User: The target is MxaD from Methylophilus: MRALFTSLVLMAGFIPAASHAAAETLKLDESVEINANADTVWANVSNFGDLGLWHPAIKTTHILSGTPNLPGAIRLLTLQDNSQVKEELLTFSPAQKTFSYKILDGVLPVSNYRSTISVKAISATKSKVSWSGDFKRKDLSDKPVANQTDDDAIKTMTVVYRSGLDNLKKISEGR
The starting nanobody, numbered sequentially along its chain, is: DVQLVESGGGLVQPGGSLRLSCAASESISRIIFLAWYRQGPGEQRELVAVIDNRGTAAYADSVKGRFTISRDNAKNMVYLLMSNLRPEDTAVYYCNRPAATPWGQGTQVTVSS

Structure prediction before any mutation:
């Protein structure tokens, strides 16, 4: 074999730097089964103008632009600590019980964030809600600061998704 | 700004347990996300666990099943219960909010074999 033994060893060893040089798209997918019919669950989760109806981190929702539940609507979320997140509705289908949105700006440790929520009937009295997201870490530099890394993005959004889905289950089951 | 002060570190044997405490200077009941980070010798600071104001938590893969983050909003405390400690858990541990500065002094945990 040739050659340049040294160059292969050097390349292989130690430097995942190229893989860390660019922020990669991260994916998150969480779900919950709810003992309620899909129309009830959809009514609770689908109001773009009132996220605080089911998500416990949200104090208020204010529509800045557009019509709630029509694509292009922009909402300003005020969290319980008065920090803010601005979001735009991308798709909304009552027939398929799904909608998607993106984050325009805010305090969460993510960038390029898009997300989809969907409700699927399992039976007349049981549903599955899925919440998926595609995003990058907030600090897109090659050496992200310690609390704006890929792990910060994934783990913070995992808490956001689980906290919301678990409360949606609670309220949809009449708890 | 809220100040966060870490304590409870120490020397522990592999397989042992330790609870870290983080005392806040003001009410944490309105703070949505609180987290523990750690920095090992020669390493970058890394996320260990994050918890929201309702107690929902997520963990770094390296500590899942061994560490538990909790918060007591009435006492303005955040905790990290560390079990089944390994030498690679040796680090300075920090409490902070995601994306926040400045950092506290941290508390040293040393797991010696």
């Amino acid at each position: 074999m040739r050659a340049l033994f040294t160059s292969l060893v050097l390349m292989a060893g130690f430097i995942p730097a190229a893989s860390h040089a660019a922020a990669e798209t991260l994916k998150l997918d969480e779900s919950v089964e709810i003992n309620a019919n899909a129309d009830t669950v959809w009514a609770n989760v689908s109001n773009f103008g009132d996220l605080g109806l089911w998500h416990p981190a949200i104090k208020t929702t204010h529509i800045l632009s557009g019509t709630p539940n029509l694509p292009g609507a922009i909402r300003l979320l005020t969290l319980q600590d008065n920090s803010q997140v601005k979001e735009e509705l991308l798709t909304f289908s009552p027939a398929q019980k799904t909608f998607s949105y993106k984050i325009l700006d805010g305090v969460l440790p993510v960038s390029n964030y898009r997300s989809t929520i969907s409700v699927k009937a399992i039976s007349a009295t049981k549903s599955k809600v899925s919440w998926s997201g595609d995003f990058k870490r907030k600090d897109l530099s090659d050496k992200p600061v310690a609390n704006q890394t890929d792990d910060d993005a994934i783990k913070t959004m995992t808490v956001v998704y689980r906290s919301g889905l678990d409360n949606l289950k609670k309220i949809s089951e009449g708890r | 700004d809220v100040q966060l002060v870490e304590s409870g570190g120490g020397l522990v044997q592999p397989g042992g347990s330790l609870r870290l405490s983080c005392a806040a200077s003001e009410s944490i009941s309105r703070i949505i996300f609180l987290a523990w980070y750690r920095q090992g010798p020669g390493e970058q600071r890394e996320l260990v666990a994050v918890i929201d104001n309702r107690g929902t938590a997520a963990y770094a893969d390296s500590v899942k099943g061994r560490f538990t983050i909790s918060r007591d909003n009435a006492k303005n405390m955040v905790y990290l219960l560390m079990s089944n400690l390994r030498p690679e858990d040796t680090a300075v541990y920090y409490c902070n909010r995601p994306a926040a500065t400045p950092w506290g002094q941290g508390t040293q945990v040393t797991v010696s074999s």

Expert: All structures and changes in binding here are a computational model's predictions, not measurements.

User: Should F33→Y with P98→E in the binder be considered a gain-of-binding variant?

Expert: No, it is predicted to lose a great deal of binding. In the reference, the starting design, CDR1 residue F33 rests on the target's L108, T156, V159 and V160, while P98 in CDR3 grazes N147 and T156. The variant cannot be placed reliably. A hydroxyl or a charge near that largely nonpolar patch may be costly, but the two effects cannot be separated.

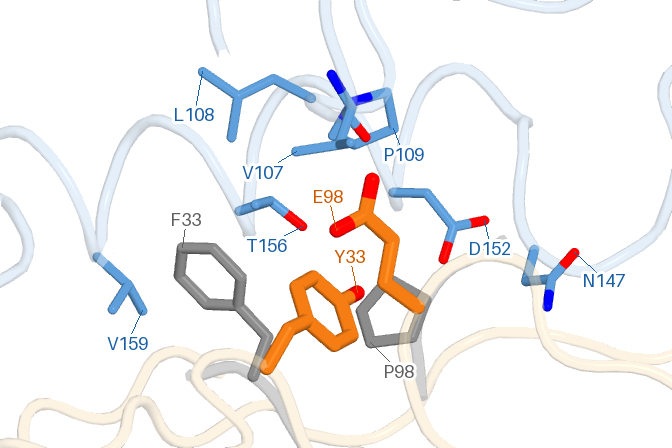
F33→Y and P98→E overlaid on the reference pose near target L108, T156 and V159, with old side chains gray, new ones orange and target residues blue. Each close-up shows one of several predicted models, with close polar atoms joined by dashes; the description keeps to bonds found in a majority of the models.

User: With T56→D, is binding tightened or loosened?

Expert: Greatly loosened, by the look of the prediction. T56 in CDR2 lies against V159, R162 and S163 of a target helix, and aspartate leaves no dependable pose. The nearby arginine might seem inviting, but losing threonine's methyl and putting a charge beside valine probably outweighs any attraction.

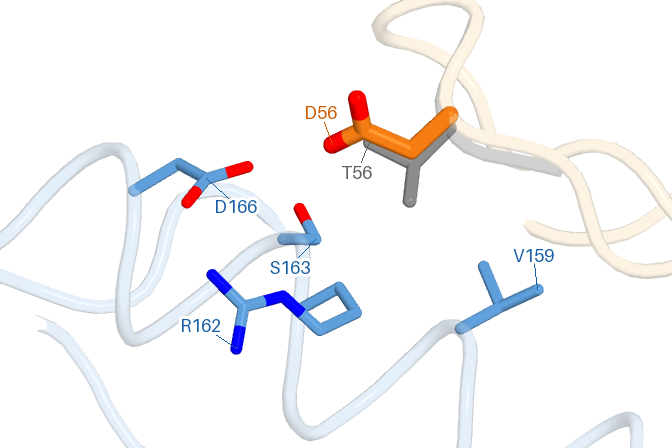
T56→D with target V159, R162, S163 and D166.

User: If you tried D52→Y and A57→P, what would you anticipate?

Expert: A steep decline in predicted binding. In CDR2, D52 touches the target's V159 and hydrogen-bonds to S163, while the binder's A57 only brushes V159. The variant has no convincing placement. Tyrosine may be too large to preserve the hydrogen bond, or proline may distort the loop.

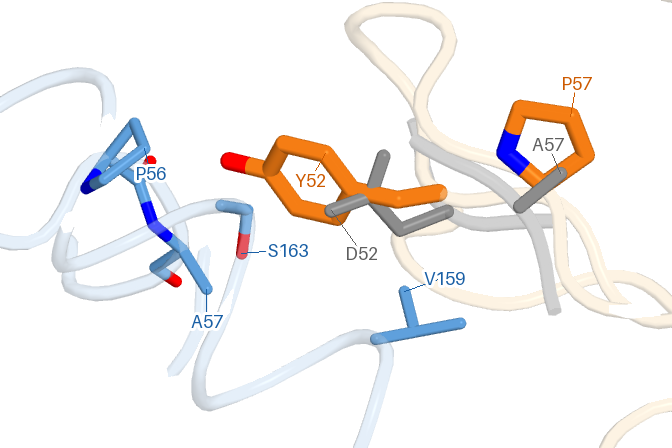
D52→Y and A57→P with target P56, A57, V159 and S163.

User: Does F33→Q disrupt association with the target?

Expert: Yes, modelled association is severely disrupted. Phenylalanine's fit against the target's L108, T156, V159 and V160 gives way to an uncertain pose. This change comes alone, so it shows that the position matters. A flexible polar amide is presumably a poor substitute for a flat hydrophobic ring.

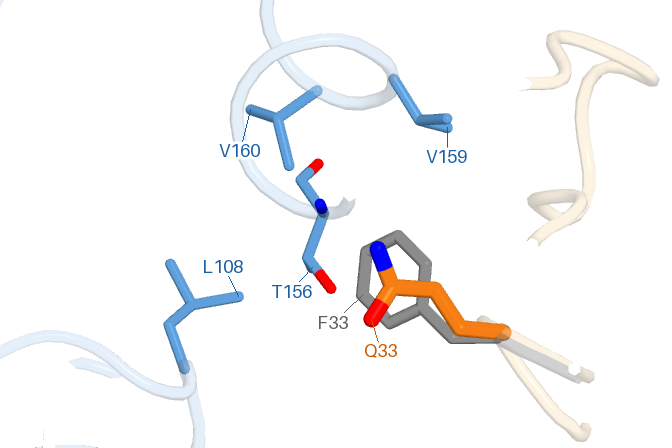
F33→Q overlaid on the reference pose, with target L108, T156, V159 and V160.

User: Does R97→Y sacrifice binding strength?

Expert: No, predicted strength is about preserved. R97 in CDR3 hydrogen-bonds through its backbone to the target's N147, which tyrosine scarcely reaches. The binder's A99 and A100 also lose their backbone bonds to N147. The contacts do not explain why this costs so little, and with no gain the reference stays.

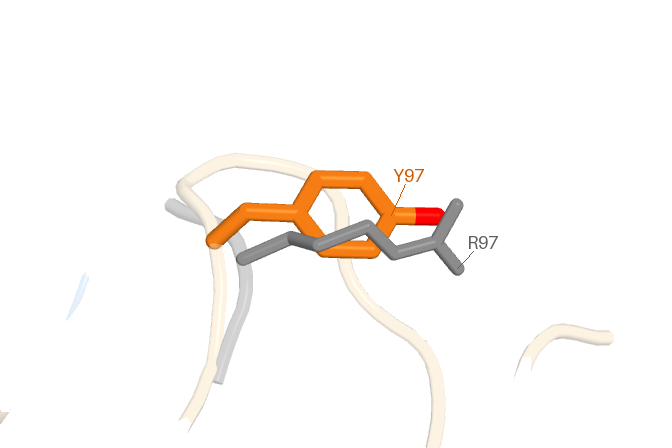
R97→Y, with no target residue close enough to be drawn.

User: Would V50→S be considered an affinity-maturing change?

Expert: No, it sharply erodes predicted affinity. V50 in CDR2 sits against the target's K155, and with serine the binder finds no well-defined position. Lysine has a long hydrocarbon stem beneath its charge, which valine probably covers better than a small polar residue can.

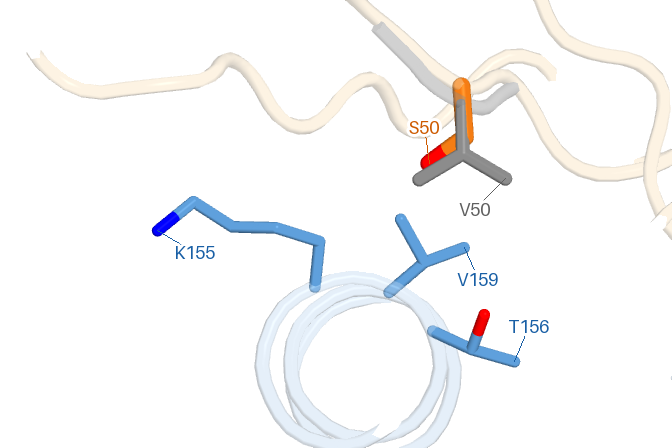
V50→S overlaid on the reference pose, with target K155, T156 and V159.

User: Should F33→V with A100→L be considered a gain-of-binding variant?

Expert: No, a large loss is predicted. The reference has F33 on the target's hydrophobic patch and the backbone of A100 bonded to the target's N147, whereas the variant's arrangement is unresolved. Valine is nonpolar but may be too short to replace the ring, though the leucine could share the blame.

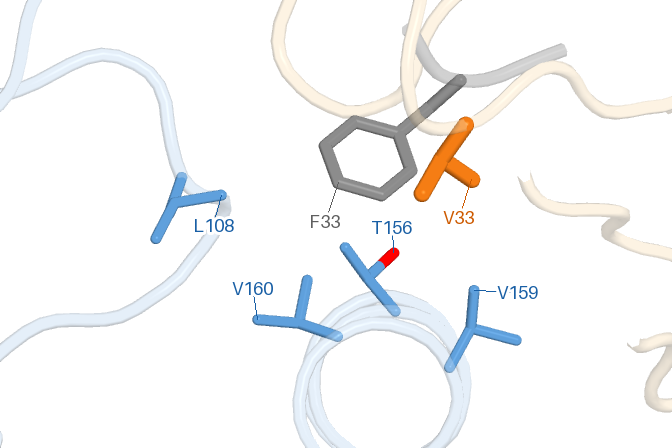
F33→V with target L108, T156, V159 and V160.

User: With I32→K and F33→I, is binding tightened or loosened?

Expert: Much loosened, according to the model. I32 in CDR1 leans on the target's Q80 and D81, so lysine could in principle pair with that aspartate. No trustworthy pose emerges to support this. Isoleucine may lack the breadth of F33, and lysine may give up useful packing.

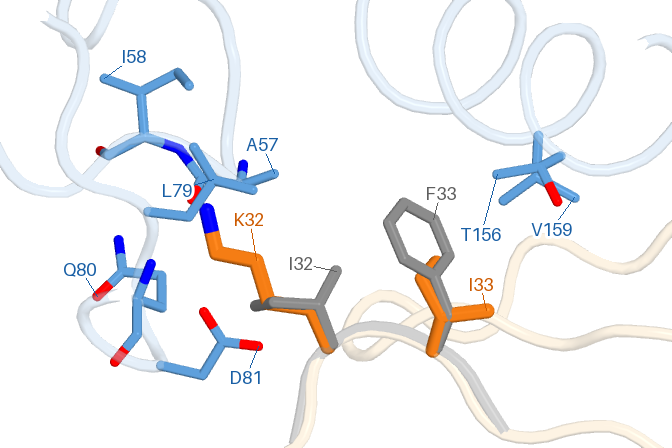
I32→K and F33→I overlaid on the reference pose, with target Q80, D81, T156 and V159.

User: What would you anticipate from N53→F?

Expert: An improvement in predicted binding. N53 in CDR2 makes only glancing contact with the target's Q80, while phenylalanine settles against target loop residues P56, A57 and Q80. Proline and alanine offer nonpolar surface that suits an aromatic ring, which likely explains the gain. This design becomes the reference.

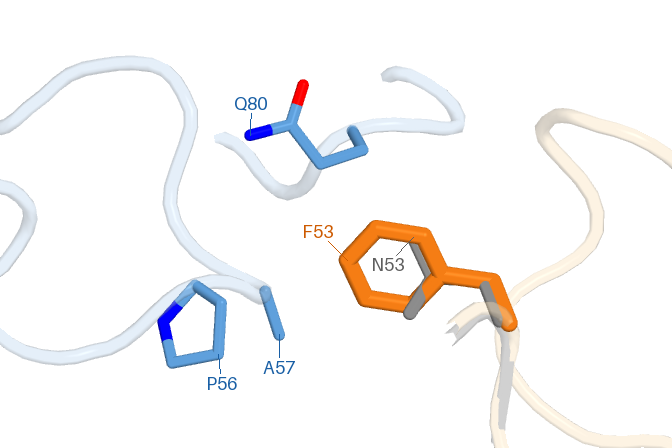
N53→F with target P56, A57 and Q80.

User: Do F33→M and T56→Q disrupt association?

Expert: Yes, predicted association is weakened. Methionine keeps only the target's V159 from the patch that F33 covers, and glutamine keeps V159 and R162 but loses S163. Elsewhere, the binder's R54 gains a hydrogen bond to N167, but its A58 leaves T158 and its D61 loses a salt bridge to K155. The pair seems to fit the target helix less closely, and neither change is kept.

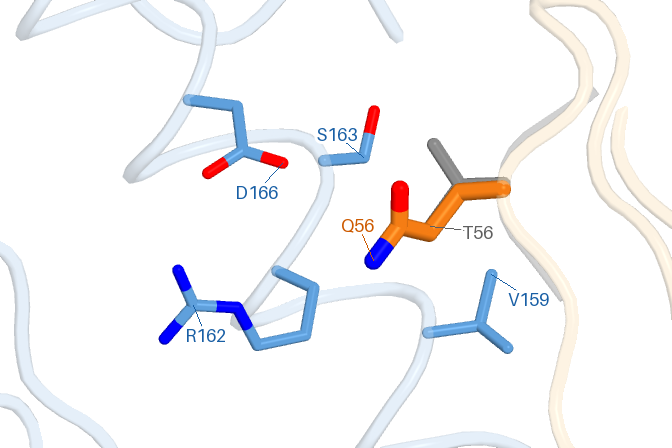
T56→Q with target V159, R162, S163 and D166.

User: Do F33→G and V50→S sacrifice binding strength?

Expert: Yes, much of the predicted strength is sacrificed. Neither new residue keeps steady contact with the target, so the packing around its V159 and K155 goes and the binder shifts. The binder's E26, R30 and I31 now meet the target's N82, Q80 and D81, respectively, while I32 loses its contacts there and framework Y37 loses its hydrogen bond to the target's D152. These new contacts apparently cannot replace the central packing.

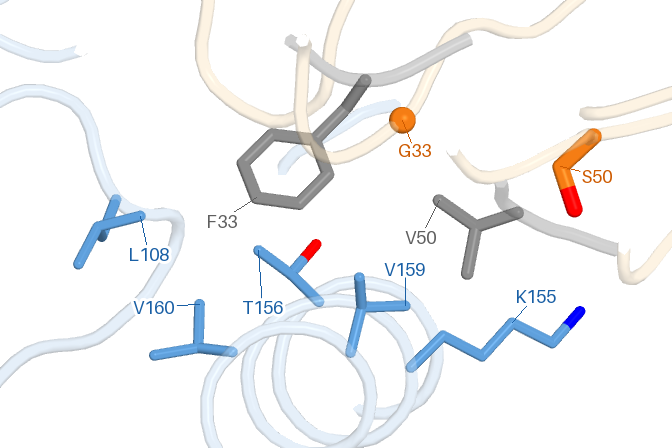
F33→G and V50→S with target L108, K155, T156, V159 and V160.

User: Would I31→V with A99→L be considered affinity-maturing?

Expert: Yes, predicted affinity improves. Position 31 in CDR1 has no lasting target contact before or after. In CDR3, A99 offers just a backbone-to-backbone hydrogen bond with the target's N147; leucine retains it and also nestles among V107, P109, K138 and Q148. That added packing is the likelier cause, although the changes are not tested separately. Both join F53 in the new reference.

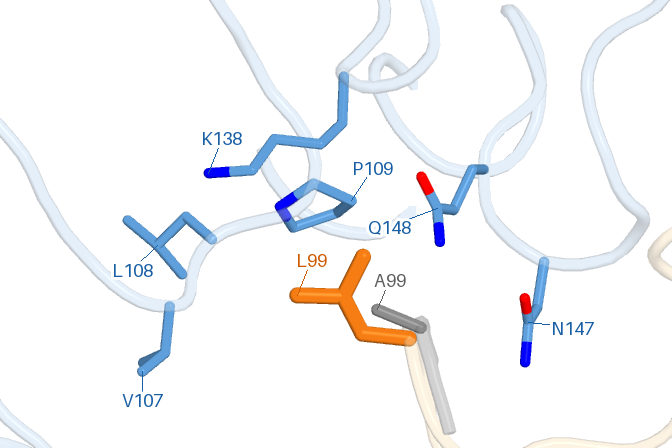
A99→L with target V107, L108, P109, K138, N147 and Q148.

User: Should R54→V with A58→D be considered a gain-of-binding variant?

Expert: No, the prediction is about neutral. In CDR2, R54 contacts the target's P56 but sits near the like charge of K170. Valine removes that charge and only skims P56 and S163. Aspartate at 58 touches the target's K155 and T158 as alanine does, without forming a salt bridge. Small gains and losses may cancel, and the reference stands.

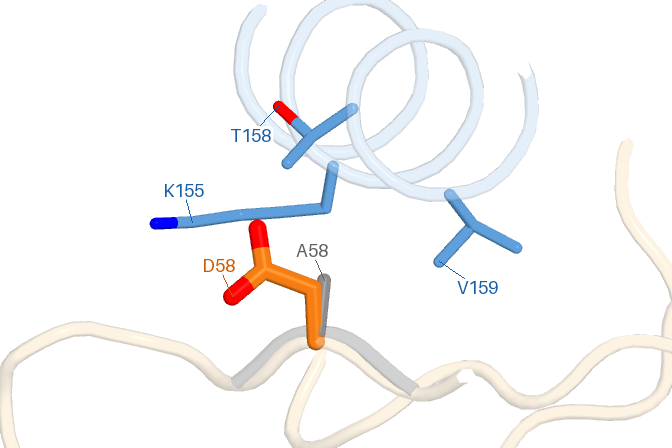
A58→D with target K155, T158 and V159.

User: With L99→Y, is binding tightened or loosened?

Expert: Loosened, going by the prediction. Tyrosine loses leucine's packing among the target's V107, P109, K138 and Q148, along with the backbone bond to N147, and merely grazes V107 and N147. The site appears to have room for a branched aliphatic side chain but not for a long, rigid ring. Leucine stays.

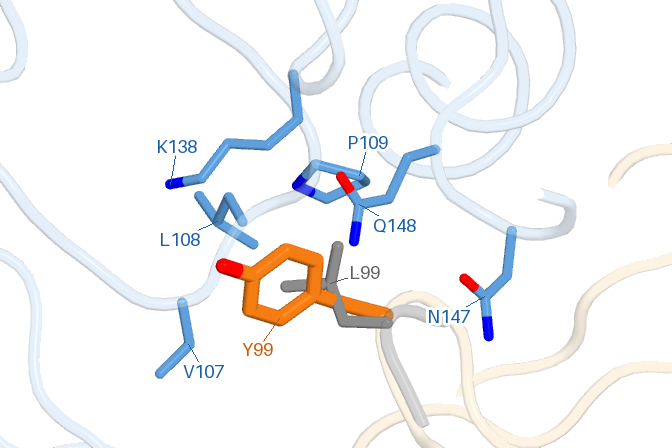
L99→Y with target V107, L108, P109, K138, N147 and Q148.

User: If you tried A100→R, what would you anticipate?

Expert: Essentially no change in predicted binding. Alanine and arginine both hydrogen-bond to the target's N147 through the backbone, so the side chain seems to matter little. New packing of the binder's Y37 on D152 and its P98 on P109 brings no clear benefit, and the reference keeps alanine.

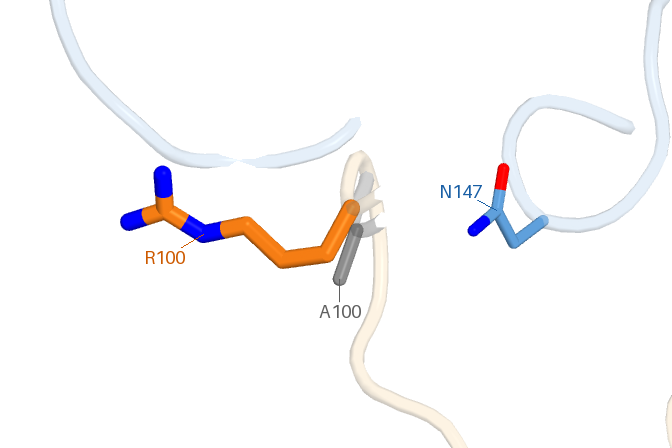
A100→R with target N147.

User: Do F33→D and R54→D disrupt association?

Expert: Yes, modelled association suffers badly. Aspartate at 54 could in principle turn repulsion from the target's K170 into attraction, but the complex is too uncertain to tell. Aspartate at 33 replaces the ring on the target's L108, V159 and V160 with a charge. That is the likelier problem, given how glutamine fares there alone.

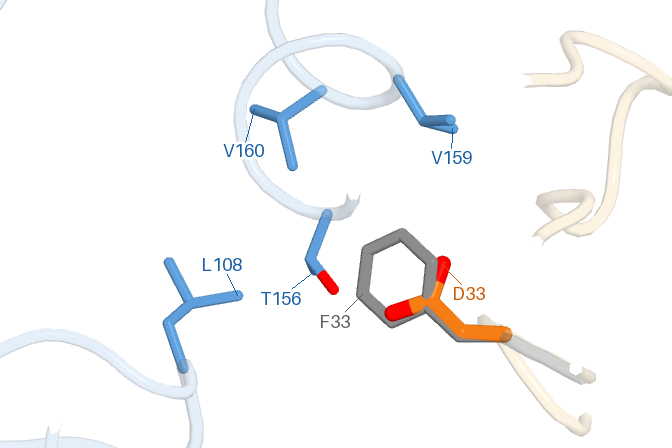
F33→D overlaid on the reference pose, with target L108, T156, V159 and V160.

User: Do Y59→W and P98→Y sacrifice binding strength?

Expert: Yes, predicted strength falls. Position 59 in CDR2 keeps its backbone hydrogen bond to the target's K155. P98 lightly touches the target's P109, N147 and T156, whereas tyrosine presses against V107 and P109. The contacts do not account for the decline. Proline may help shape CDR3, or the tryptophan may fit poorly.

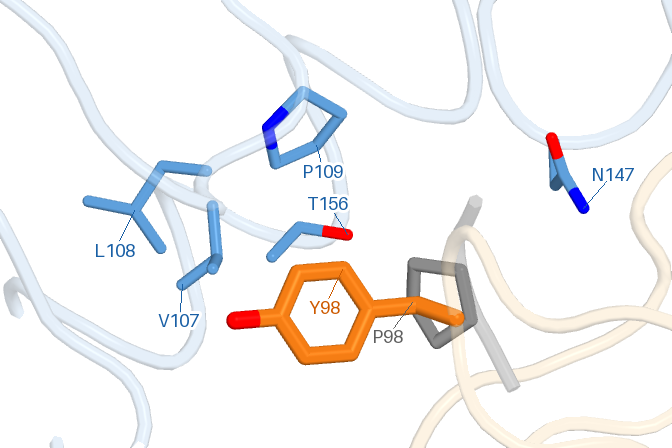
P98→Y with target V107, L108, P109, N147 and T156.

User: Which design comes out best, and what does this target want from a binder?

Expert: The best design carries I31→V, N53→F and A99→L: DVQLVESGGGLVQPGGSLRLSCAASESISRVIFLAWYRQGPGEQRELVAVIDFRGTAAYADSVKGRFTISRDNAKNMVYLLMSNLRPEDTAVYYCNRPLATPWGQGTQVTVSS

It is predicted to bind far better than the start, with a confidently modelled interface.

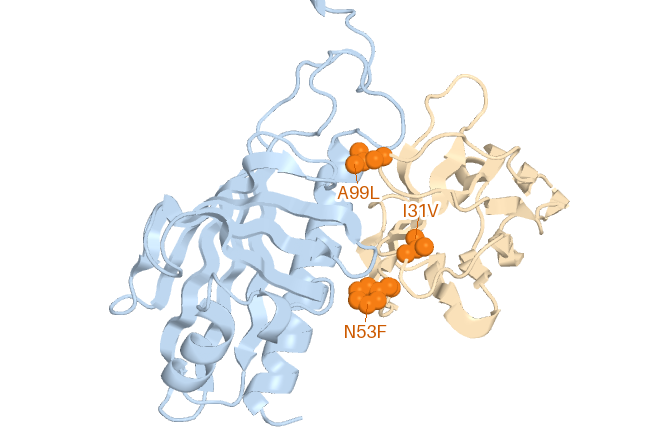
The final complex, with the target pale blue, the binder pale orange and side chains that differ from the start as orange spheres.

The predictions favor keeping a closely fitted core against the target helix that bears K155 and V159. The binder's F33 supplies a hydrophobic ring there, and every variant replacing it fares worse, though only glutamine is tested alone. V50 provides nonpolar cover for the target's K155, and the small, uncharged T56 fits beside V159. Around them, the best design retains polar links from the binder's D52 to S163, Y37 to D152 and D61 to K155.

The favored additions are hydrophobic side chains that reach the neighboring target loops: an aromatic ring at binder position 53 against P56 and A57, and leucine at 99 against V107 and P109, with its backbone still bonded to N147. Binder positions 97 and 100, and 54 and 58 as a pair, tolerate the changes tried without benefiting.

The predictions argue against polar or smaller residues at 33 and 50, aspartate at 56 and tyrosine at 99. They also suggest caution in replacing D52 or P98, although the evidence there comes only from paired changes.